The target is the bacterial ribosome-binding factor A, with the sequence MSVARAERVAGLLRRELADIVQHEFEYDIPRGLISITDVEVARDLSHCKVYVAVLEIEQAPEIVAFLNEHAGQVRHELGKRIRLRLTPSLKFLHDTSSETGQRIEQLLAASRKPR

The starting design is a helical minibinder of 88 residues, with the sequence PSLEELLKILRKLREEMKKALKEEDFERFERLLEEFERYAKEVEERMKTEEPSEEFKAKFRVVKLPAKNKVKKYKIKKAEKELREKNQ

Computed backbone of the complex, before any changes:
């Protein structure tokens, strides 16, 4: 698969995965707490990295671990929706790109004994 | 039962709580929540003396997260049902 096609497939997967996660885990993860920010798909469609931004960053490790625990369930739903040669395996990762500023704020708050 | 067996019980209760919420069976949800909280407290007490692995501690935190969020969902759905009944 070409680089350009891989980017188009990644966009499709990001949109479908966002919808699947919202509906499959409606009772597990509050609406608005997470968003799928980016998807990186292998050119052979073997695997896919799914980046997740989390509104409350202290919950990010548990949310990412929960999503990975259910990655097979999400992959199954993805396979129903897409017309790719293979349905990639999924690995969820915390998107830390926007959180550097949040970590600085949290470190400043922690040094004041937050309460 | 072992800590791993308690964790399996907690996972099962978490899924049963999800079903109760989907069915709006709030009495069943409340009973399941009480049972979940009892087993979760037992795990917490045993962790003080058995010093479980970091892997087990992480698994325990993961199982509690969806249950906590189901309690939030329960409160909202119960309040919404009561409001609908007042508007009739």
């Amino acid at each position: 698969m070409s680089v350009a096609r891989a980017e188009r497939v990644a966009g499709l997967l990001r949109r479908e995965l966002a919808d699947i996660v919202q509906h499959e885990f409606e009772y597990d993860i509050p609406r608005g707490l997470i968003s799928i920010t980016d998807v990186e798909v292998a050119r052979d469609l073997s695997h896919c990295k799914v980046y997740v931004a989390v509104l409350e960053i202290e919950q990010a490790p548990e949310i990412v671990a929960f999503l990975n625990e259910h990655a097979g369930q999400v992959r199954h739903e993805l396979g129903k929706r897409i017309r790719l040669r293979l349905t990639p395996s999924l690995k969820f990762l915390h998107d830390t790109s926007s959180e550097t500023g949040q970590r600085i704020e949290q470190l400043l708050a922690a040094s004041r004994k937050p309460r | 039962p072992s800590l791993e067996e308690l964790l399996k019980i907690l996972r099962k209760l978490r899924e049963e709580m999800k079903k109760a919420l989907k069915e709006e069976d709030f009495e069943r949800f409340e009973r399941l929540l009480e049972e979940f909280e009892r087993y979760a407290k037992e795990v917490e007490e045993r962790m003080k003396t058995e010093e479980p692995s970091e892997e087990f501690k992480a698994k325990f935190r993961v199982v509690k997260l969806p249950a906590k969020n189901k309690v939030k969902k329960y409160k909202i759905k119960k309040a919404e049902k009561e409001l609908r009944e007042k508007n009739q």

The target site combines a loop stretch (Glu26 to Pro30), nearby Leu33 and Glu56, and a helical face running from Gln59 to Glu69. It is acidic, with nonpolar surface at Tyr27, Pro30, Pro61, Ile63 and Phe66. The binder meets it with helices 1 and 3. All structures and binding changes described here come from computational prediction, not measurement. Each trial modifies the best design so far, called the template.

Trial 1 makes the substitution A58M in helix 3, where the binder's Ala58 has no stable contact. Relative to the template, it is predicted to be highly beneficial for binding, and it is carried forward. Met58 lies against the target's Pro61 and Glu62, and the binder's Asn69 shifts its hydrogen bond from the backbone of target Asp28 to that of Tyr27. The long, flexible side chain probably covers surface that alanine cannot reach.

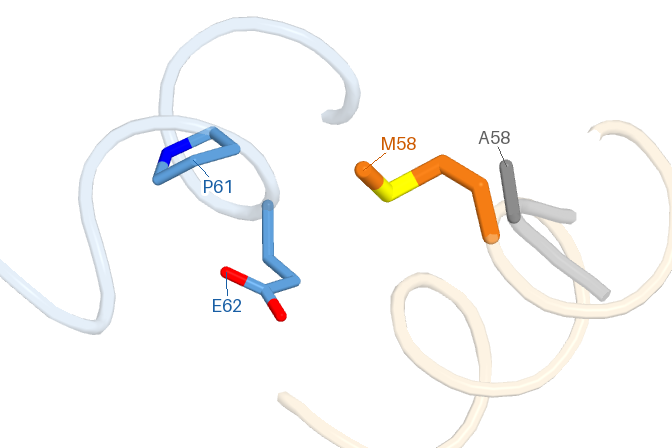
A58M beside the target's Pro61 and Glu62, with the old side chain gray, the new one orange and target residues blue. Only one of the repeated predictions is pictured each time, with dashes for its possible hydrogen bonds; the text follows the consensus of the predictions, so the two can differ.

Trial 2 combines R14H, L33D and A67G. The binder's Arg14, in helix 1, forms a salt bridge with target Glu69, while its Leu33 (helix 2) and Ala67 (helix 3) make no lasting contact. The variant shows sharply reduced predicted binding and is discarded. It cannot be placed reliably on the target. Replacing a leucine with a charged residue may disturb the binder's own packing, but the substitutions are not separated here.

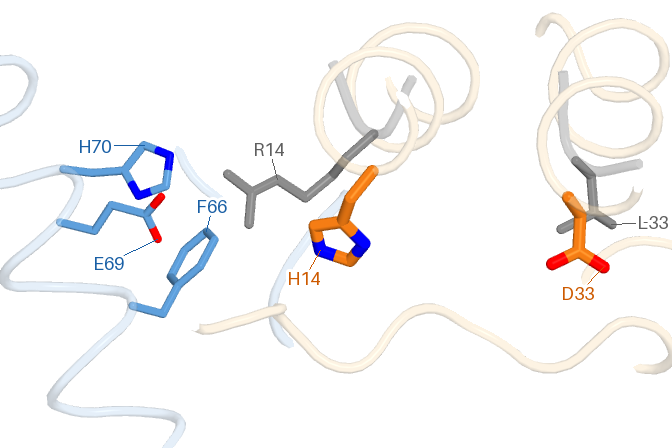
R14H and L33D overlaid on the earlier pose, with the target's Phe66, Glu69 and His70.

Trial 3 introduces P66L, K73I and K77R along helix 3. Pro66 rests on the target's Asp28 and Phe66, both lysines touch its Tyr27, and Lys73 also pairs with its Glu26. Modelled binding is enhanced, and this variant becomes the template. Leu66 keeps the proline's partners and Ile73 stays on Tyr27, while Arg77 takes over the Glu26 salt bridge and hydrogen-bonds to Tyr27. The binder's Arg14 loses its bridge to Glu69. Removing a mid-helix proline may steady the helix, although no substitution can be credited alone.

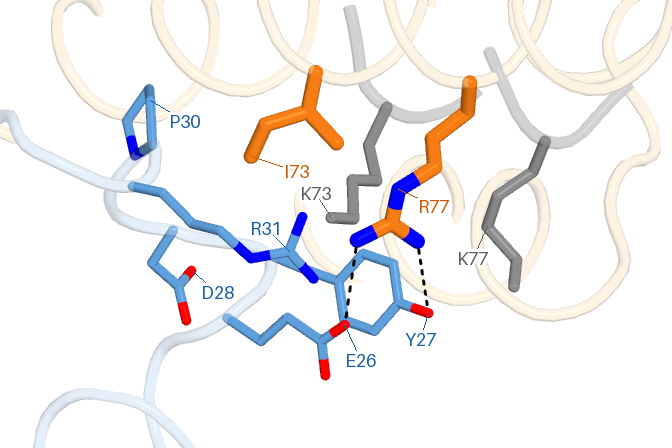
K73I and K77R with the target's Glu26, Tyr27, Asp28, Pro30 and Arg31.

Trial 4 tests P1M at the binder's amino terminus, where proline has no regular partner on the target. Should it be adopted, the target is expected to be held about equally tightly, so the template stands. Met1 also stays clear of the interface, which probably explains the indifference.

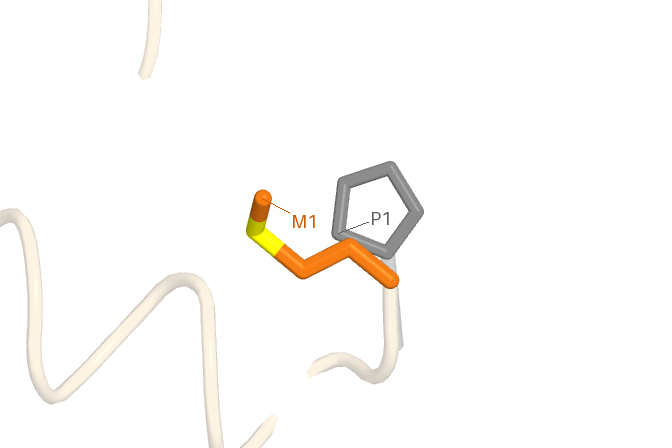
P1M, with no target residue close enough to draw.

Trial 5 makes L21F in helix 1, where the binder's Leu21 leans on target Tyr27. The substitution is predicted to be highly detrimental and is not kept. No dependable pose emerges, which suggests that a rigid aromatic ring is too bulky for the space beside the tyrosine.

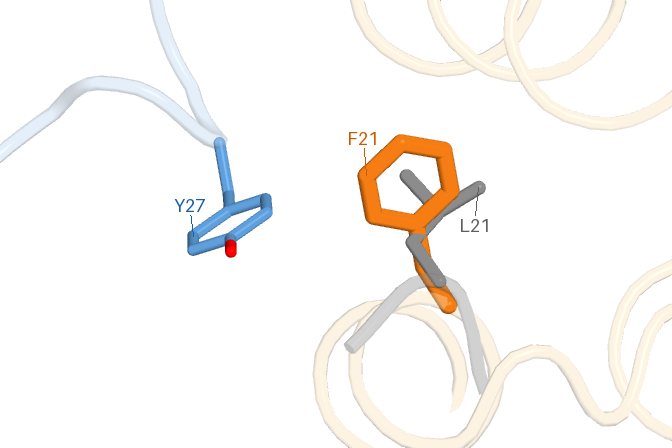
L21F next to the target's Tyr27.

Trial 6 combines L21M, K22T, M58I and L65Q. The binder's Leu21 and Lys22 touch target Tyr27, Met58 covers Pro61, Glu62 and Ala65, and Leu65 meets Gln59 and Ile63. The variant shows essentially unchanged predicted binding, and the template is retained. Met21 and Thr22 remain on Tyr27. Ile58 loses steady contact, while Gln65 and the binder's Asn69 hydrogen-bond to target Gln59. These gains may offset the loss at position 58.

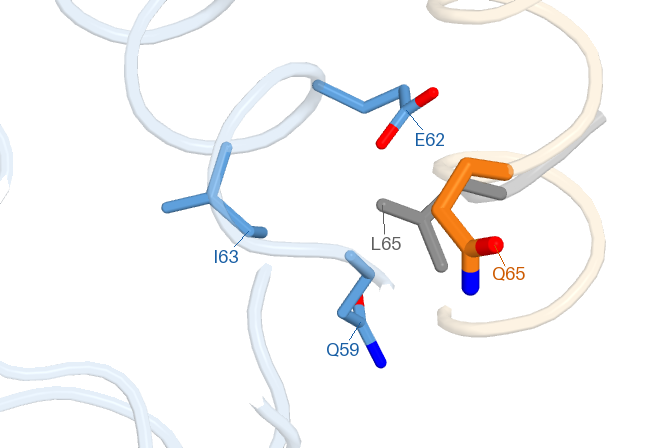
L65Q with the target's Gln59, Glu62 and Ile63.

Trial 7 introduces L21G, L66I and K72R. The binder's Leu21 sits on target Tyr27, Leu66 on Asp28 and Phe66, and Lys72 pairs with Glu56. Computed binding is roughly preserved, and the substitutions are not taken up. Ile66 and Arg72 keep their predecessors' partners, whereas Gly21 only grazes Tyr27. Position 21 thus seems to tolerate lost bulk better than added bulk, although new contacts from the binder's Lys18 and Ile73 may compensate.

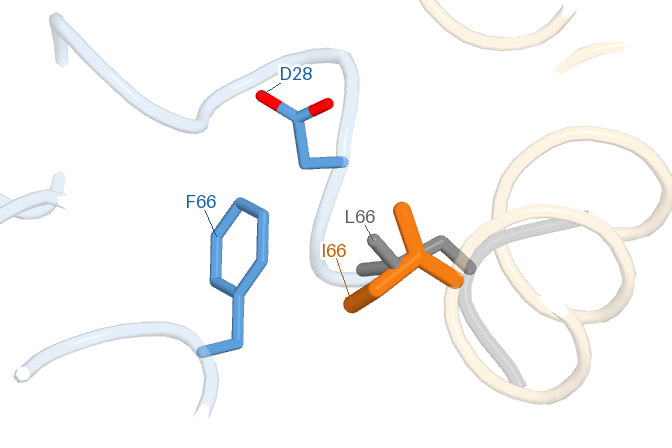
L66I with the target's Asp28 and Phe66.

Trial 8 tests R61H in helix 3, where the binder's Arg61 lies along target Glu62 and forms a salt bridge with it. Should it be adopted, the target is expected to be held far more weakly, so arginine stays. His61 still touches Glu62, but the salt bridge is gone. Histidine is shorter and mostly uncharged, so the charge pairing appears to be what matters.

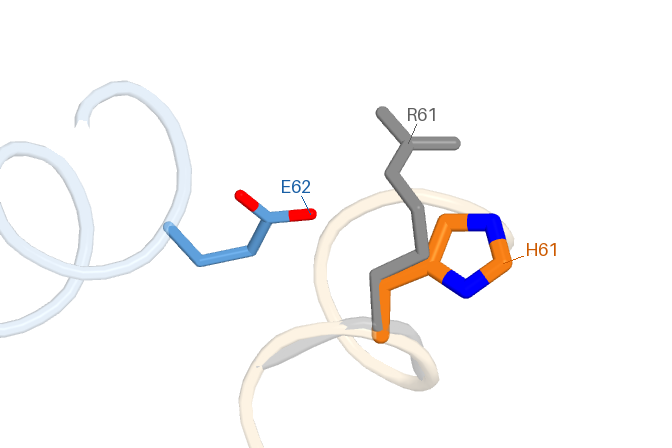
R61H beside the target's Glu62.

Trial 9 combines E23Q, E34A, M47A and K78R, spread over the binder's three helices at positions without stable target contact. Together they are predicted to be about neutral for binding and are set aside. The new residues also stay off the target, consistent with these positions contributing little.

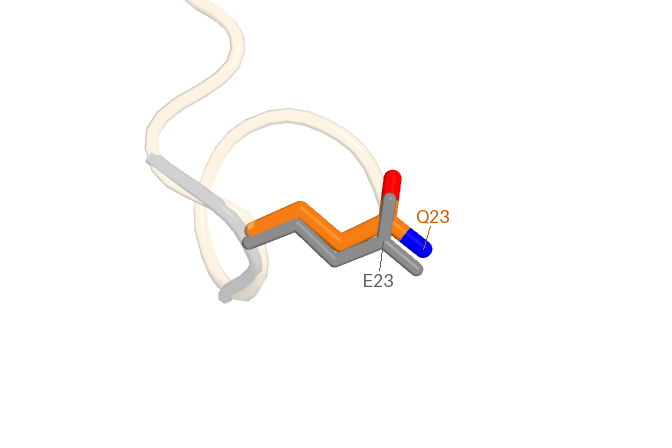
E23Q, with no target residue within drawing range.

Trial 10 makes R77E, reversing the charge of the binder residue that pairs with target Glu26 and both hydrogen-bonds to and rests on Tyr27. The variant shows nearly unchanged predicted binding, and the template remains. Glu77 loses the polar bonds and only brushes Tyr27. The contacts do not explain this tolerance, but Arg77 appears dispensable.

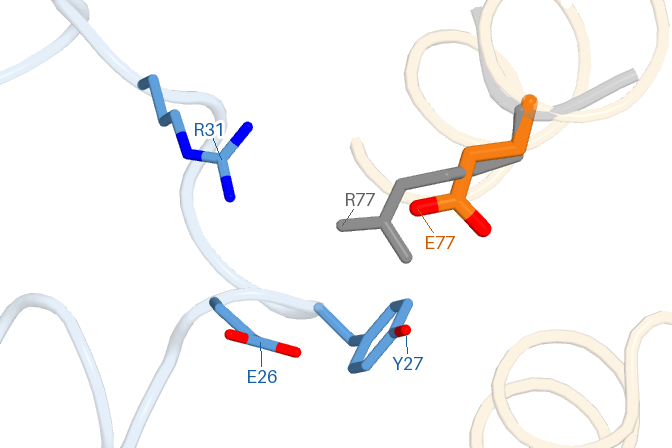
R77E with the target's Glu26, Tyr27 and Arg31.

Trial 11 introduces M58F, V62I, L65R and K68R in helix 3. Met58 covers the target's Pro61, Glu62 and Ala65, Val62 touches Glu62, Leu65 meets Gln59 and Ile63, and Lys68 has no steady partner. Modelled binding is greatly diminished, and the variant is dropped. Phe58 loses Glu62, Ile62 keeps it, Arg65 trades Ile63 for it, and Arg68 remains free. The binder's Leu66 and Asn69 lose interactions with target Asp28, and its Arg11 loses a bridge to Glu69. The larger side chains may together displace the helix.

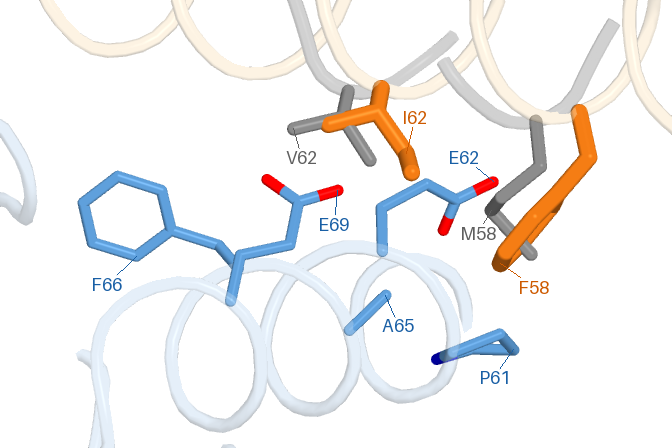
M58F and V62I with the target's Pro61, Glu62, Ala65, Phe66 and Glu69.

Trial 12 combines R11E, K41A, E51N and A67G. Of the original binder residues, only Arg11 in helix 1 engages the target, through its salt bridge with Glu69. Should these be adopted, the target is expected to be held more tightly, and the variant becomes the template. None of the new residues makes stable contact, so the contacts leave the gain unexplained. The Glu69 bridge appears unnecessary.

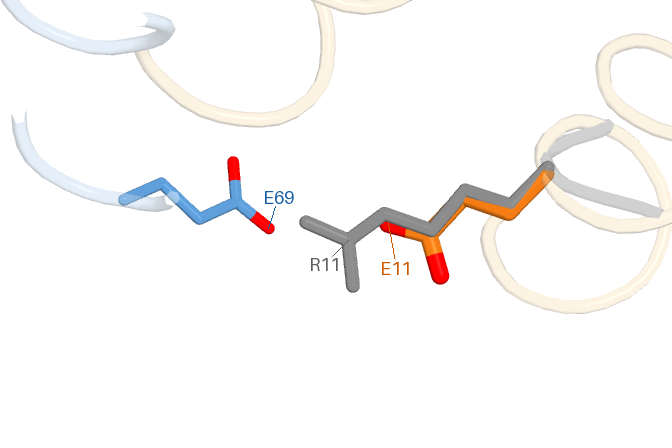
R11E near the target's Glu69.

Trial 13 makes L21W, M58A and R77M. The binder's Leu21 touches target Tyr27, Met58 touches Glu62 and Ala65, and Arg77 bonds to Glu26 and Tyr27. The set is predicted to be highly detrimental and is rejected. No reliable complex results. Earlier trials make the large ring at position 21 and the reversal of A58M the likelier causes.

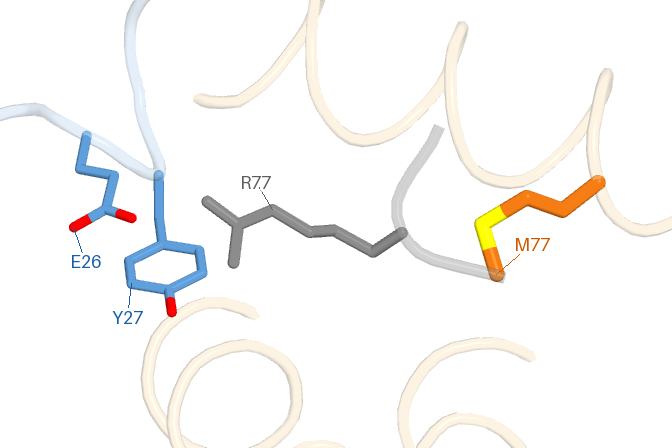
R77M overlaid on the earlier pose, with the target's Glu26 and Tyr27.

Trial 14 introduces R61L, L66M, N69R and I73L in helix 3. Arg61 pairs with target Glu62, Leu66 rests on Asp28 and Phe66, Asn69 bonds to the Asp28 backbone and touches Pro30, and Ile73 spans Tyr27, Asp28 and Pro30. The variant shows sharply reduced predicted binding and is not kept. Its placement on the target is uncertain. Losing the charge at position 61 could suffice, given trial 8, and arginine may also be too long for position 69.

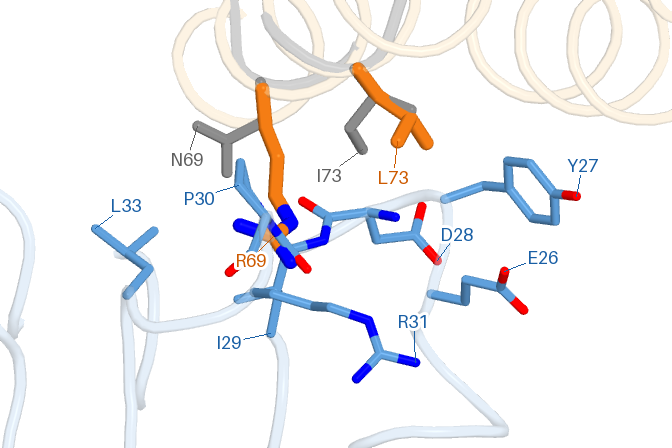
N69R and I73L overlaid on the earlier pose, with the target's Glu26 to Arg31 and Leu33.

Trial 15 combines P1M, I73F, R77K and E82L. The binder's Ile73 spans target Tyr27, Asp28 and Pro30, Arg77 bonds to Glu26 and Tyr27, and Pro1 and Glu82 have no steady partners. Computed binding is diminished, so the template stands. Phe73 spreads from Glu26 to Pro30, Lys77 merely rests on Tyr27, and Met1 and Leu82 stay free. The binder's Lys72 loses target Pro30 and Glu56, and its Glu11 nears the like-charged Glu69. Since positions 1 and 77 tolerate change, the ring may be unsettling neighbouring contacts, though it is not tested alone.

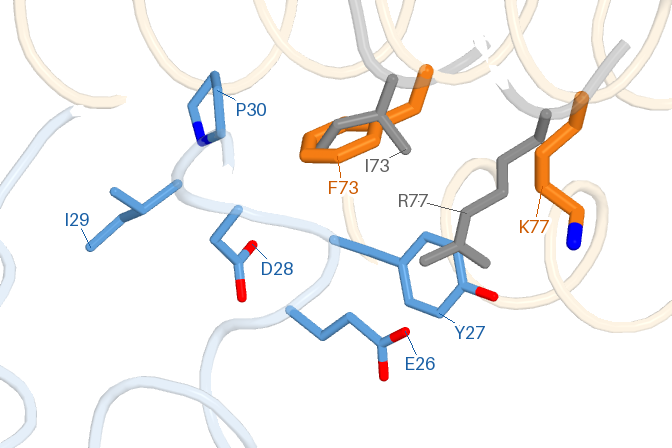
I73F and R77K with the target's Glu26 to Pro30.

Trial 16 makes R14H and V63Q. The binder's Arg14 now forms a salt bridge with target Asp28, while Val63 in helix 3 has no stable contact. Should both be adopted, the target is expected to be held more tightly, and they are carried forward. Neither new residue engages the target steadily, so the reason is not apparent from the contacts. With R14H and A67G both tolerated here, L33D becomes the likeliest cause of the outcome in trial 2.

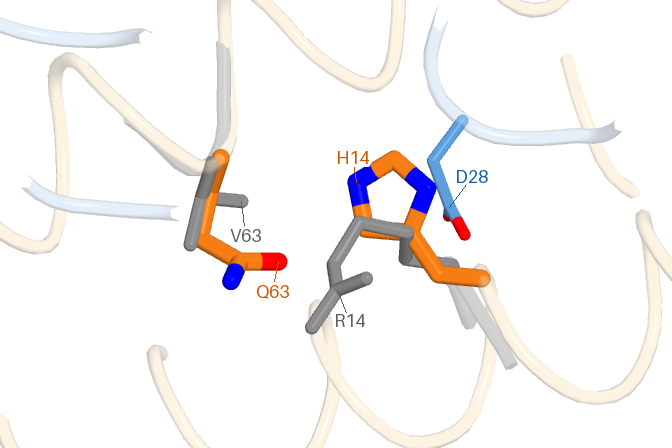
R14H and V63Q, with the target's Asp28.

The best design overall is that of trial 16, carrying R11E, R14H, K41A, E51N, A58M, V63Q, P66L, A67G, K73I and K77R. It has a confidently modelled interface and is predicted to bind far better than the start. Its sequence is PSLEELLKILEKLHEEMKKALKEEDFERFERLLEEFERYAAEVEERMKTENPSEEFKMKFRVQKLLGKNKVKIYKIRKAEKELREKNQ

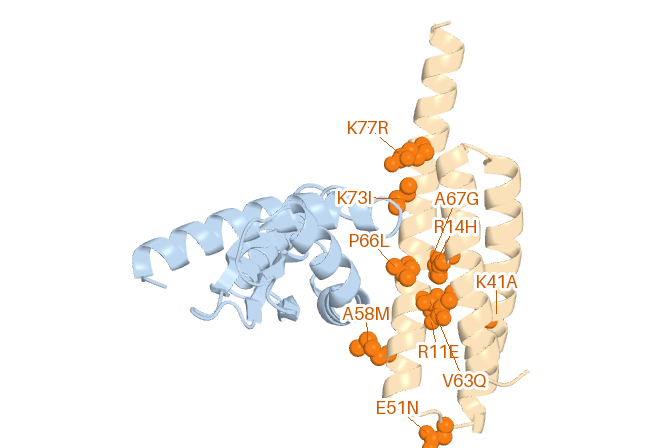
The final complex, with the target pale blue, the binder pale orange and side chains that differ from the start as orange spheres.

Against this target, the predictions favor an interface carried mainly by the binder's helix 3. The clearest preferences are a long, flexible nonpolar residue at position 58, over target Pro61, Glu62 and Ala65, and arginine at 61 to pair with Glu62. Less directly, they favor medium aliphatic residues at 62 and 66 against target Phe66 and at 73 against Tyr27 and Pro30, with leucine or glutamine at 65. The binder's Asn69 bonds to the target loop's backbone, while positive residues at 70 and 72 meet Asp28 and Glu56. Positions 18, 21 and 22 of helix 1 flank target Tyr27, and the salt bridges from positions 11, 14 and 77 appear optional. The predictions disfavor an aromatic ring at 21 and loss of the charge at 61 and, on the evidence of combined substitutions only, added bulk around 58 to 65, phenylalanine at 73 and aspartate at binder position 33.